Researcher: The target is rubrerythrin from Bacillales, possibly just one domain of it: MDGYSYMNAIDYRQTQKLVNDVAKAINGEYSAILCYERIAHMARNEKTRNQILEIRKDEIRHYHEFIGIYTRLTGQKPDVHHTEGCPSTYREALEFALNDEQETVDFYMDIARGTKEHNIKEVFRNAAADEQNHAVWFLYFLTMNK

The starting design is a minibinder of 69 residues: MSDDDDEEDEELLRQLTEQALQLAELYAEARRSGRLTDEVYREFRRVFRQLYRSAEELEARRARRARRR

The predicted pose of the binder on its target:
Amino acid sequence: MDGYSYMNAIDYRQTQKLVNDVAKAINGEYSAILCYERIAHMARNEKTRNQILEIRKDEIRHYHEFIGIYTRLTGQKPDVHHTEGCPSTYREALEFALNDEQETVDFYMDIARGTKEHNIKEVFRNAAADEQNHAVWFLYFLTMNK
Amino acid sequence: MSDDDDEEDEELLRQLTEQALQLAELYAEARRSGRLTDEVYREFRRVFRQLYRSAEELEARRARRARRR
């Protein structure tokens, strides 16, 4: 029966990794919500500002979706806090956002790959697709900000 | 359940295709307008590589499902 106990230990570790990763995703989304509002206020024209605010709406949706997953997995509310990483100049903030979006695509795809729960896989695959689209937008804004 | 997975993958591939087209158009515009600095070019390369990896992941998932049938 050591094989059965070994499989239970593996399942526990995989569940704890998922919980930890979802918590990290929640904090990342919260930080993006705060940062992208500031980037939008620095935008050079109304169309750019509105597009950044539309990107921010996706982050708000992801934030609430991930809190729902965390609460279902743990029975508890996550401990949400933000990071202090939003640069104060427009160009630096765009560079930060682009890099963060690309790292987040990989992170969310890893979360989706690491779980067997279809609903969680779909949430993180769709979120990764959103983040990929955001990276293209931030690259556009960075490129136009010669 | 697998039909739902195939539809999800097809939608994601369609989105990646649209993003690749947008990125190609942006690249052409950046080149025409003189905005394609070394820094901007490196960022284009990063985004293209990431799109390619995302597509590879979707194709790998499709291949795994086909083998299980």

Where do they meet?

Modeller: The binder's two helices and their connecting loop lie against a helical face of the target. The target offers a largely nonpolar patch of Leu98, Leu139, Tyr140, Thr143 and Met144, polar residues such as Gln102 and Gln132, and charges including Arg91, Asp106 and Arg113. All structures and outcomes here are computed, and none is confirmed by experiment.

Researcher: The first round combines p.Glu43Ile and p.Arg53Glu in the binder's second helix. What happens?

Modeller: The variant is a poorer predicted binder. In the parent sequence, the best design so far, Glu43 rests against target Leu98 and Arg53 forms a salt bridge with target Asp106. The variant cannot be placed reliably. Putting an acid opposite Asp106 is a plausible cause, but the two substitutions cannot be separated.

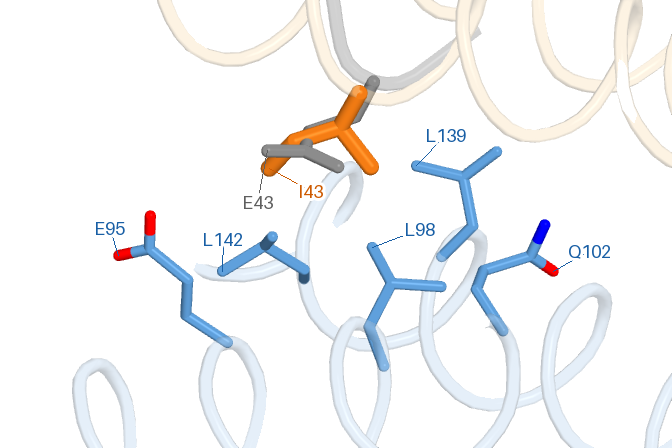
Position 43 in p.Glu43Ile, with the old side chain gray, the new one orange, and target residues including Leu98, Leu139 and Leu142 blue. The close-ups each come from a single predicted structure, whose polar contacts are dashed; the text goes by what most predictions agree on, which may be fewer bonds.

Researcher: What about p.Gln50Glu with p.Arg61Gln, on the same helix?

Modeller: Predicted binding is about the same, so the parent sequence stays. Gln50 hydrogen-bonds to the backbone of target Gln102 and touches Val105, while Arg61 sits near the like-charged target Arg125. Neither replacement keeps a consistent contact. The binder shifts and its Arg45 reaches Val105, which may offset the loss.

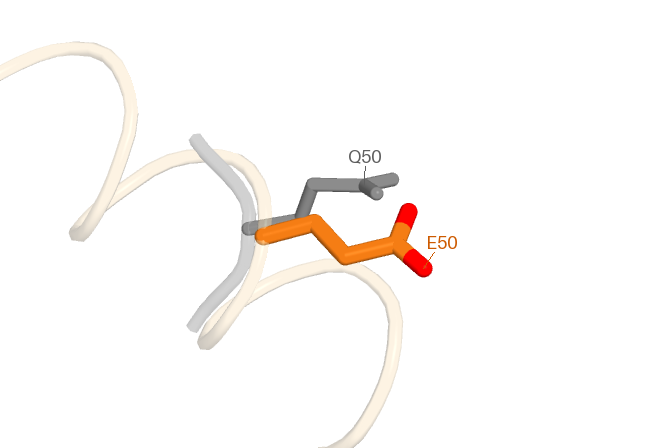
The p.Gln50Glu substitution, with the old binder laid onto the new pose and no target residue near enough to draw.

Researcher: And p.Arg35Phe in the loop, together with p.Arg53Lys?

Modeller: That pair gives a poorer predicted binder, with no dependable placement. Arg35 normally lies along target Thr143, Met144 and Lys146, where a rigid ring may fit less well. Lysine keeps the charge at 53 but may not reproduce arginine's pairing with Asp106. Either substitution could be responsible.

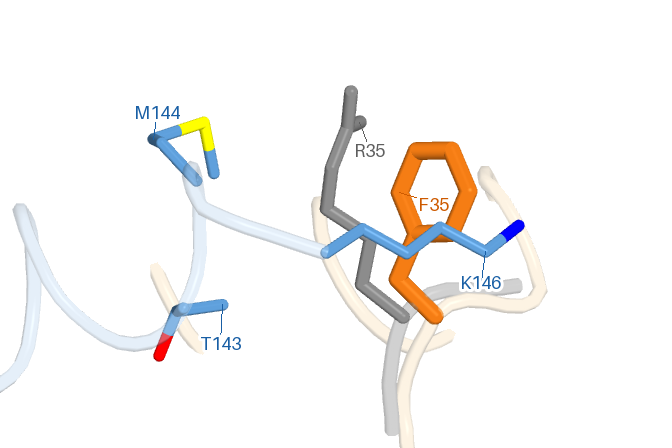
The p.Arg35Phe variant laid onto the earlier pose, beside target Thr143, Met144 and Lys146.

Researcher: How do p.Glu43Asp and p.Arg62Leu fare, both in the second helix?

Modeller: They make a better predicted binder, and both enter the parent sequence. Asp43 touches target Leu98 just as glutamate does, and position 62 has no lasting contact with the target as either arginine or leucine. The contacts do not explain the gain.

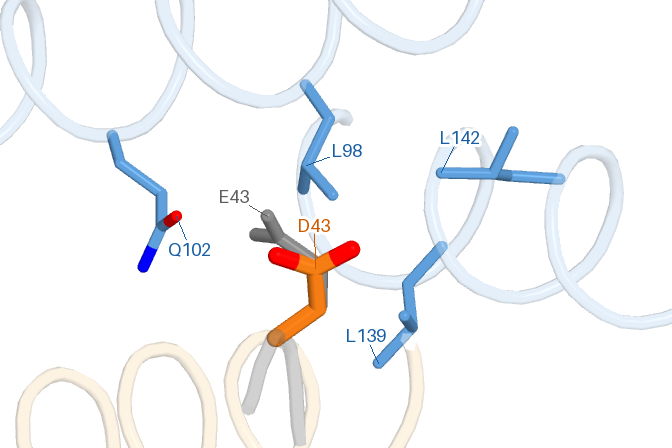
The p.Glu43Asp substitution among target Leu98, Gln102, Leu139 and Leu142.

Researcher: Next come p.Met1Ser at the N-terminus and p.Glu29Gln in the first helix.

Modeller: The result is a poorer predicted binder that sits differently on the target. Position 1 stays clear of the interface either way. Glu29 leans on target Met144 in the parent sequence, and Gln29 loses that contact. The two side chains are similar in size, so the charge may matter, though this pair cannot establish that.

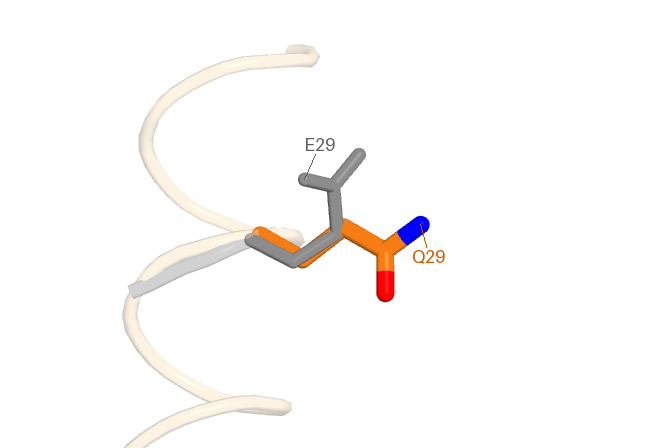
The p.Glu29Gln substitution, with the old binder overlaid on the new pose and no target residue within drawing range.

Researcher: What does p.Gly34Trp do alone, in the loop?

Modeller: It yields a poorer predicted binder. Gly34 has no regular partner on the target, yet with tryptophan there the complex becomes uncertain. Glycine allows backbone angles that other residues resist, so the loop may need it to turn between the helices.

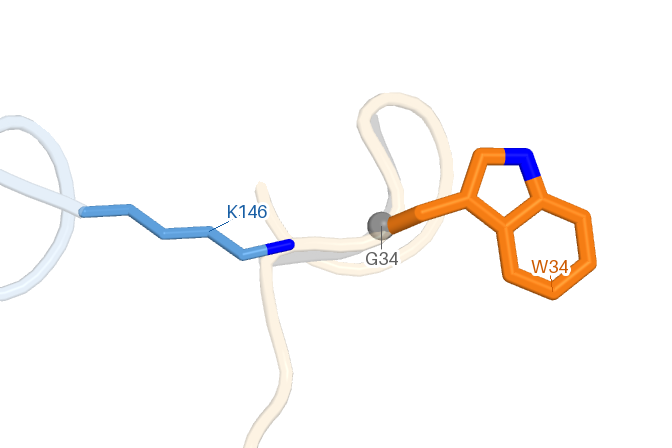
The p.Gly34Trp variant superposed on the earlier pose, near target Lys146.

Researcher: And p.Arg61His, toward the end of the second helix?

Modeller: This too is a poorer predicted binder, and its position is unresolved. In the current parent sequence, Arg61 forms a salt bridge with target Glu122 and lies against Arg125 despite their like charges. Shorter, mostly neutral histidine probably cannot keep that bridge. However, glutamine is tolerated here in the earlier pair, so arginine's value may depend on its context.

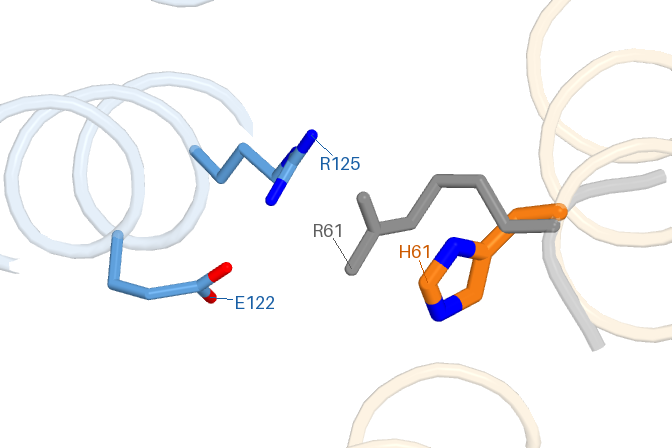
The p.Arg61His variant laid onto the earlier pose, with target Glu122 and Arg125.

Researcher: What about p.Glu39Tyr, early in that helix?

Modeller: A poorer predicted binder results, without a trustworthy arrangement on the target. Glu39 makes a salt bridge with target Arg91, although it also lies near the acidic Glu95. Tyrosine removes both the attraction and the repulsion and adds bulk. The outcome suggests the bridge is worth the nearby like charge.

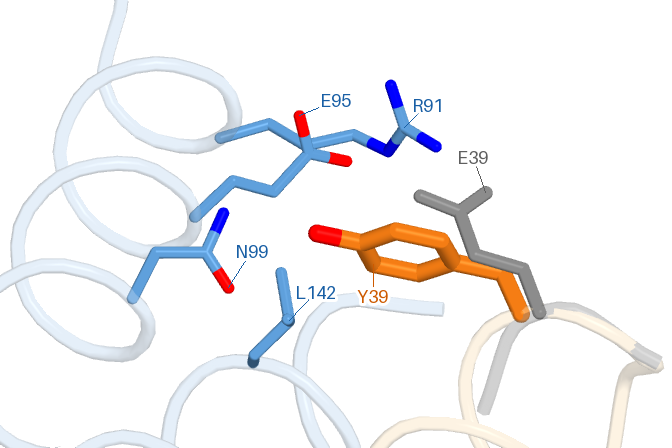
The p.Glu39Tyr variant set on the earlier pose, among target Arg91, Glu95, Asn99 and Leu142.

Researcher: This round pairs p.Gln19His with p.Glu29Trp in the first helix.

Modeller: Together they make a poorer predicted binder, which docks in a different way. Gln19 touches target Asn133 and Glu29 touches Met144, and neither replacement holds on to the target. Both variants that replace Glu29 change pose, hinting that it helps position this helix, but each carries a second substitution.

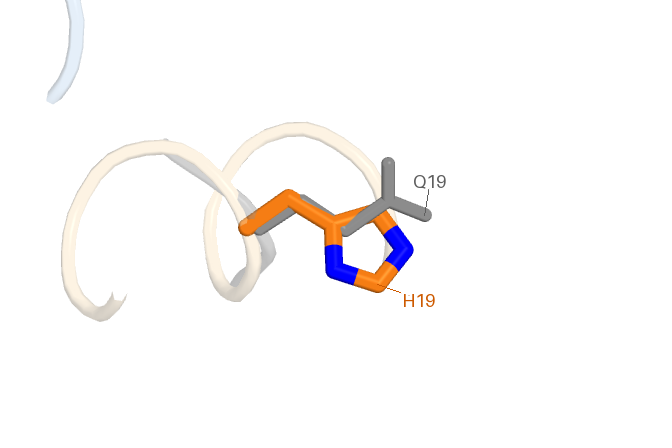
The p.Gln19His substitution, with the old binder placed on the new pose and no target residue close enough to show.

Researcher: How about p.Glu8Arg in the first helix with p.Asp43Glu in the second?

Modeller: The variant is a poorer predicted binder. Arg8 turns a like-charge encounter with target Glu122 into a salt bridge, position 43 still touches Leu98, and binder Glu57 gains contact with target Met109. These changes look favorable and leave the decline unexplained. Aspartate does better than glutamate at 43 in both comparisons, though neither isolates it.

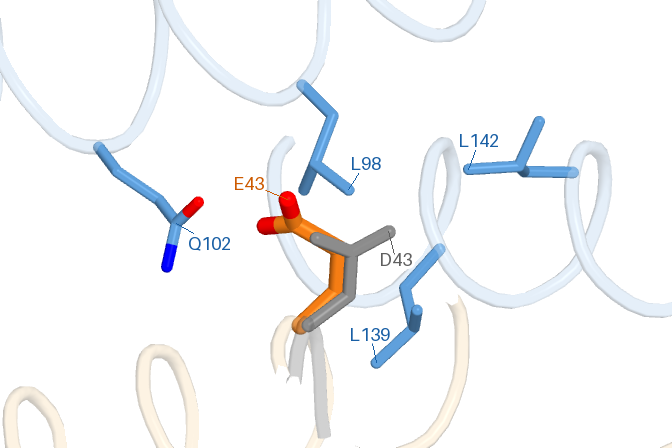
The p.Asp43Glu substitution beside target Leu98, Gln102, Leu139 and Leu142.

Researcher: And p.Asp43Tyr by itself?

Modeller: That is a far better predicted binder, and it becomes the parent sequence. Where aspartate reaches only target Leu98, tyrosine contacts Glu95, Leu98 and Leu142. Binder Gln50 also gains hydrogen bonds to the target's Gln102 and Gln132, while Arg35 comes near the like-charged Lys146. The ring probably covers the leucines better and spares them a neighboring charge. Isoleucine at 43 tells us little, since it comes paired with the charge reversal at 53.

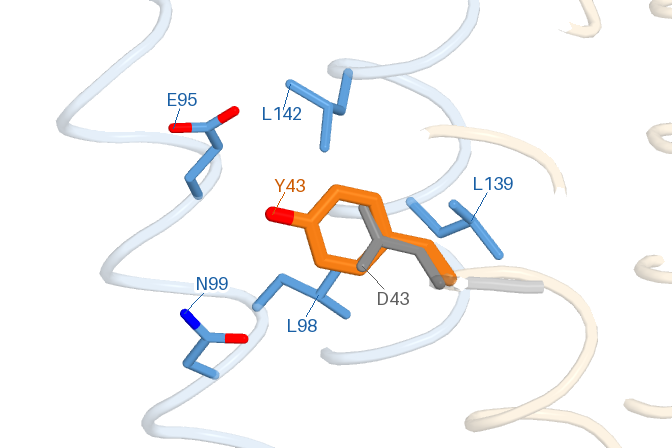
The p.Asp43Tyr substitution among target Glu95, Leu98, Asn99, Leu139 and Leu142.

Researcher: What follows from p.Gln22Trp and p.Leu23Ala in the first helix?

Modeller: The variant is an equally good predicted binder, near enough, and is not kept. Unlike glutamine, Trp22 settles against target Val136 and Trp137. But Leu23 contacts target Leu139, whereas alanine only grazes Val136. Binder Leu26 also loses Leu139, and Val40 loses Thr143. Gains and losses in nonpolar contact may cancel.

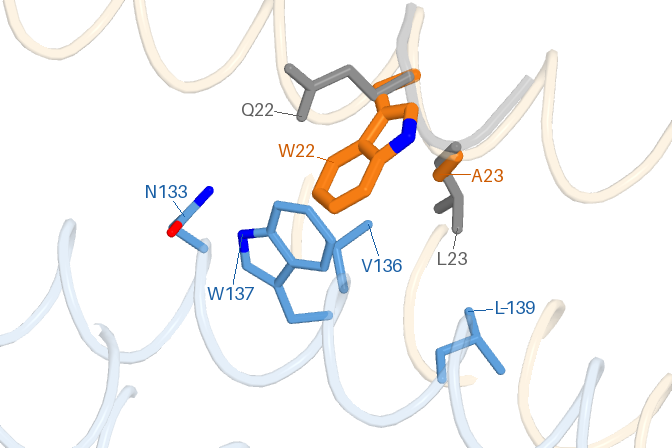
The p.Gln22Trp and p.Leu23Ala substitutions with target Asn133, Val136, Trp137 and Leu139.

Researcher: And p.Leu26Val, a turn further along?

Modeller: Predicted binding hardly changes, and the parent sequence keeps leucine. Leu26 touches target Leu139, Tyr140 and Thr143, while the shorter valine retains only Tyr140. The extra reach apparently contributes little here.

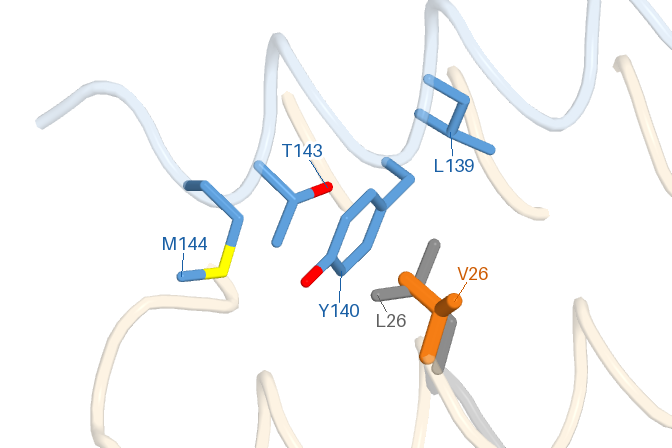
The p.Leu26Val substitution facing target Leu139, Tyr140, Thr143 and Met144.

Researcher: What if p.Gln22Trp comes with p.Ser54Met in the second helix?

Modeller: This combination is a better predicted binder, and both substitutions carry forward. Trp22 again covers target Val136 and Trp137, now with Leu23 retained. Ser54 only brushes target Gln132, whereas methionine extends to Val105, Ala128 and Gln132. Binder Gln19 gains a hydrogen bond to Asn133, and Glu29 regains Met144. In exchange, Leu26 leaves Leu139, and the hydrogen bonds from Arg35 to the Met144 backbone and from Gln50 to Gln132 disappear. Added nonpolar coverage likely outweighs those losses, but neither substitution is tested alone.

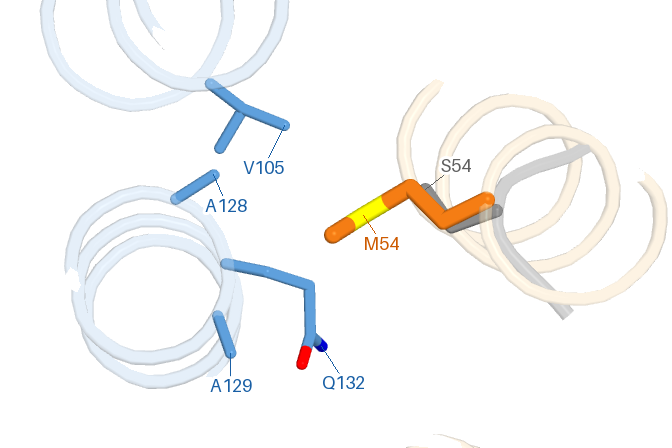
The p.Ser54Met substitution among target Val105, Ala128, Ala129 and Gln132.

Researcher: Now p.Glu29Arg in the first helix and p.Phe44Leu in the second?

Modeller: They produce a far poorer predicted binder, whose placement is unreliable. In the parent sequence Glu29 meets target Met144, and Phe44 lies over Leu139 and Thr143. Leucine may underfill the ring's space, or reversing the charge at 29 may unsettle the first helix.

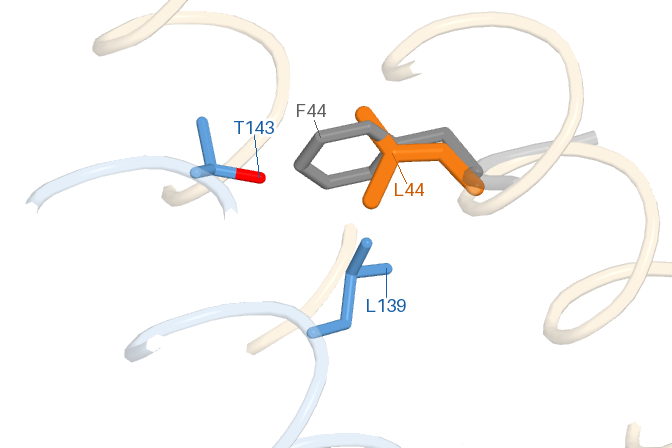
The p.Phe44Leu variant laid onto the earlier pose, with target Leu139 and Thr143.

Researcher: And p.Asp5Lys near the N-terminus, with p.Val47Thr in the second helix?

Modeller: This is also a far poorer predicted binder, with no convincing docking. Asp5 hydrogen-bonds to target His118, and Val47 sits against Leu139. Lysine cannot accept a hydrogen bond as aspartate does, and threonine would bring a hydroxyl into a nonpolar contact. Either could account for the drop.

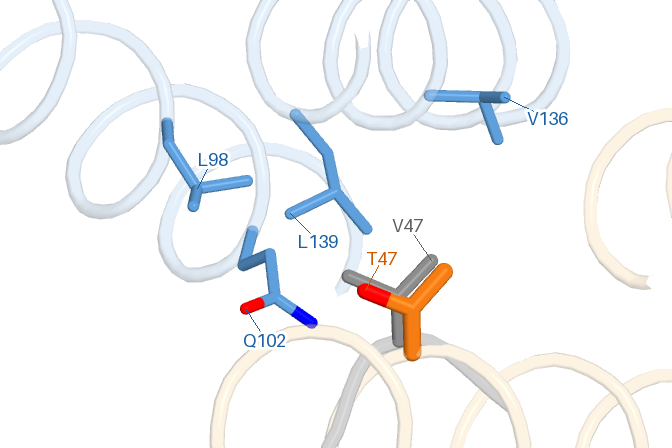
The p.Val47Thr variant overlaid on the earlier pose, among target Leu98, Gln102, Val136 and Leu139.

Researcher: Which design comes out best overall?

Modeller: The one carrying p.Gln22Trp, p.Glu43Tyr, p.Ser54Met and p.Arg62Leu relative to the start. It is a far better predicted binder than the starting design, with a confidently modelled interface: MSDDDDEEDEELLRQLTEQALWLAELYAEARRSGRLTDEVYRYFRRVFRQLYRMAEELEARLARRARRR

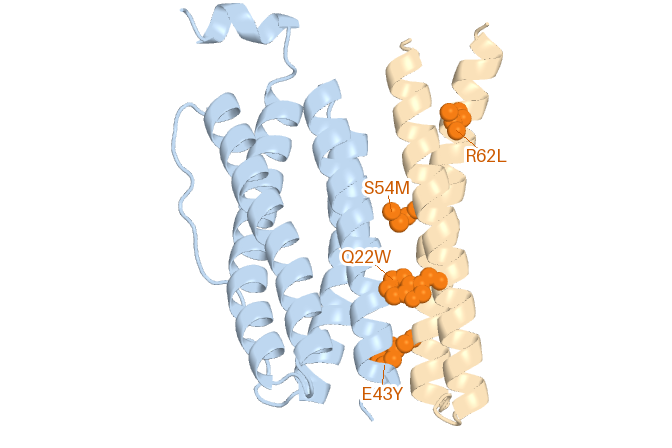
The whole final complex, with the target pale blue, the binder pale orange, and side chains that differ from the start as orange spheres.

Researcher: So what does this target want from a binder?

Modeller: The predictions favor broad nonpolar coverage bordered by matched polar groups. The clearest preference is tyrosine at binder position 43, which finally lies over target Leu98, Leu139 and Leu142. Binder Phe44 and Val47 join it around Leu139. Also favored, as a pair, are an aromatic at 22 against target Val136 and Trp137 and a long nonpolar side chain at 54 against Val105 and Ala128. Position 26 accepts leucine or valine beside target Tyr140.

Around that center, the best model pairs binder Glu39 with target Arg91, Arg53 with Asp106, and Glu57 with Arg113. Binder Gln19, Arg46 and Gln50 hydrogen-bond to the target's amide side chains, and Asp5 to His118.

The predictions disfavor tryptophan at binder position 34, tyrosine at 39 and histidine at 61. On evidence from paired substitutions only, they also argue against replacing Glu29 or Arg53, shrinking Phe44, or making position 47 polar.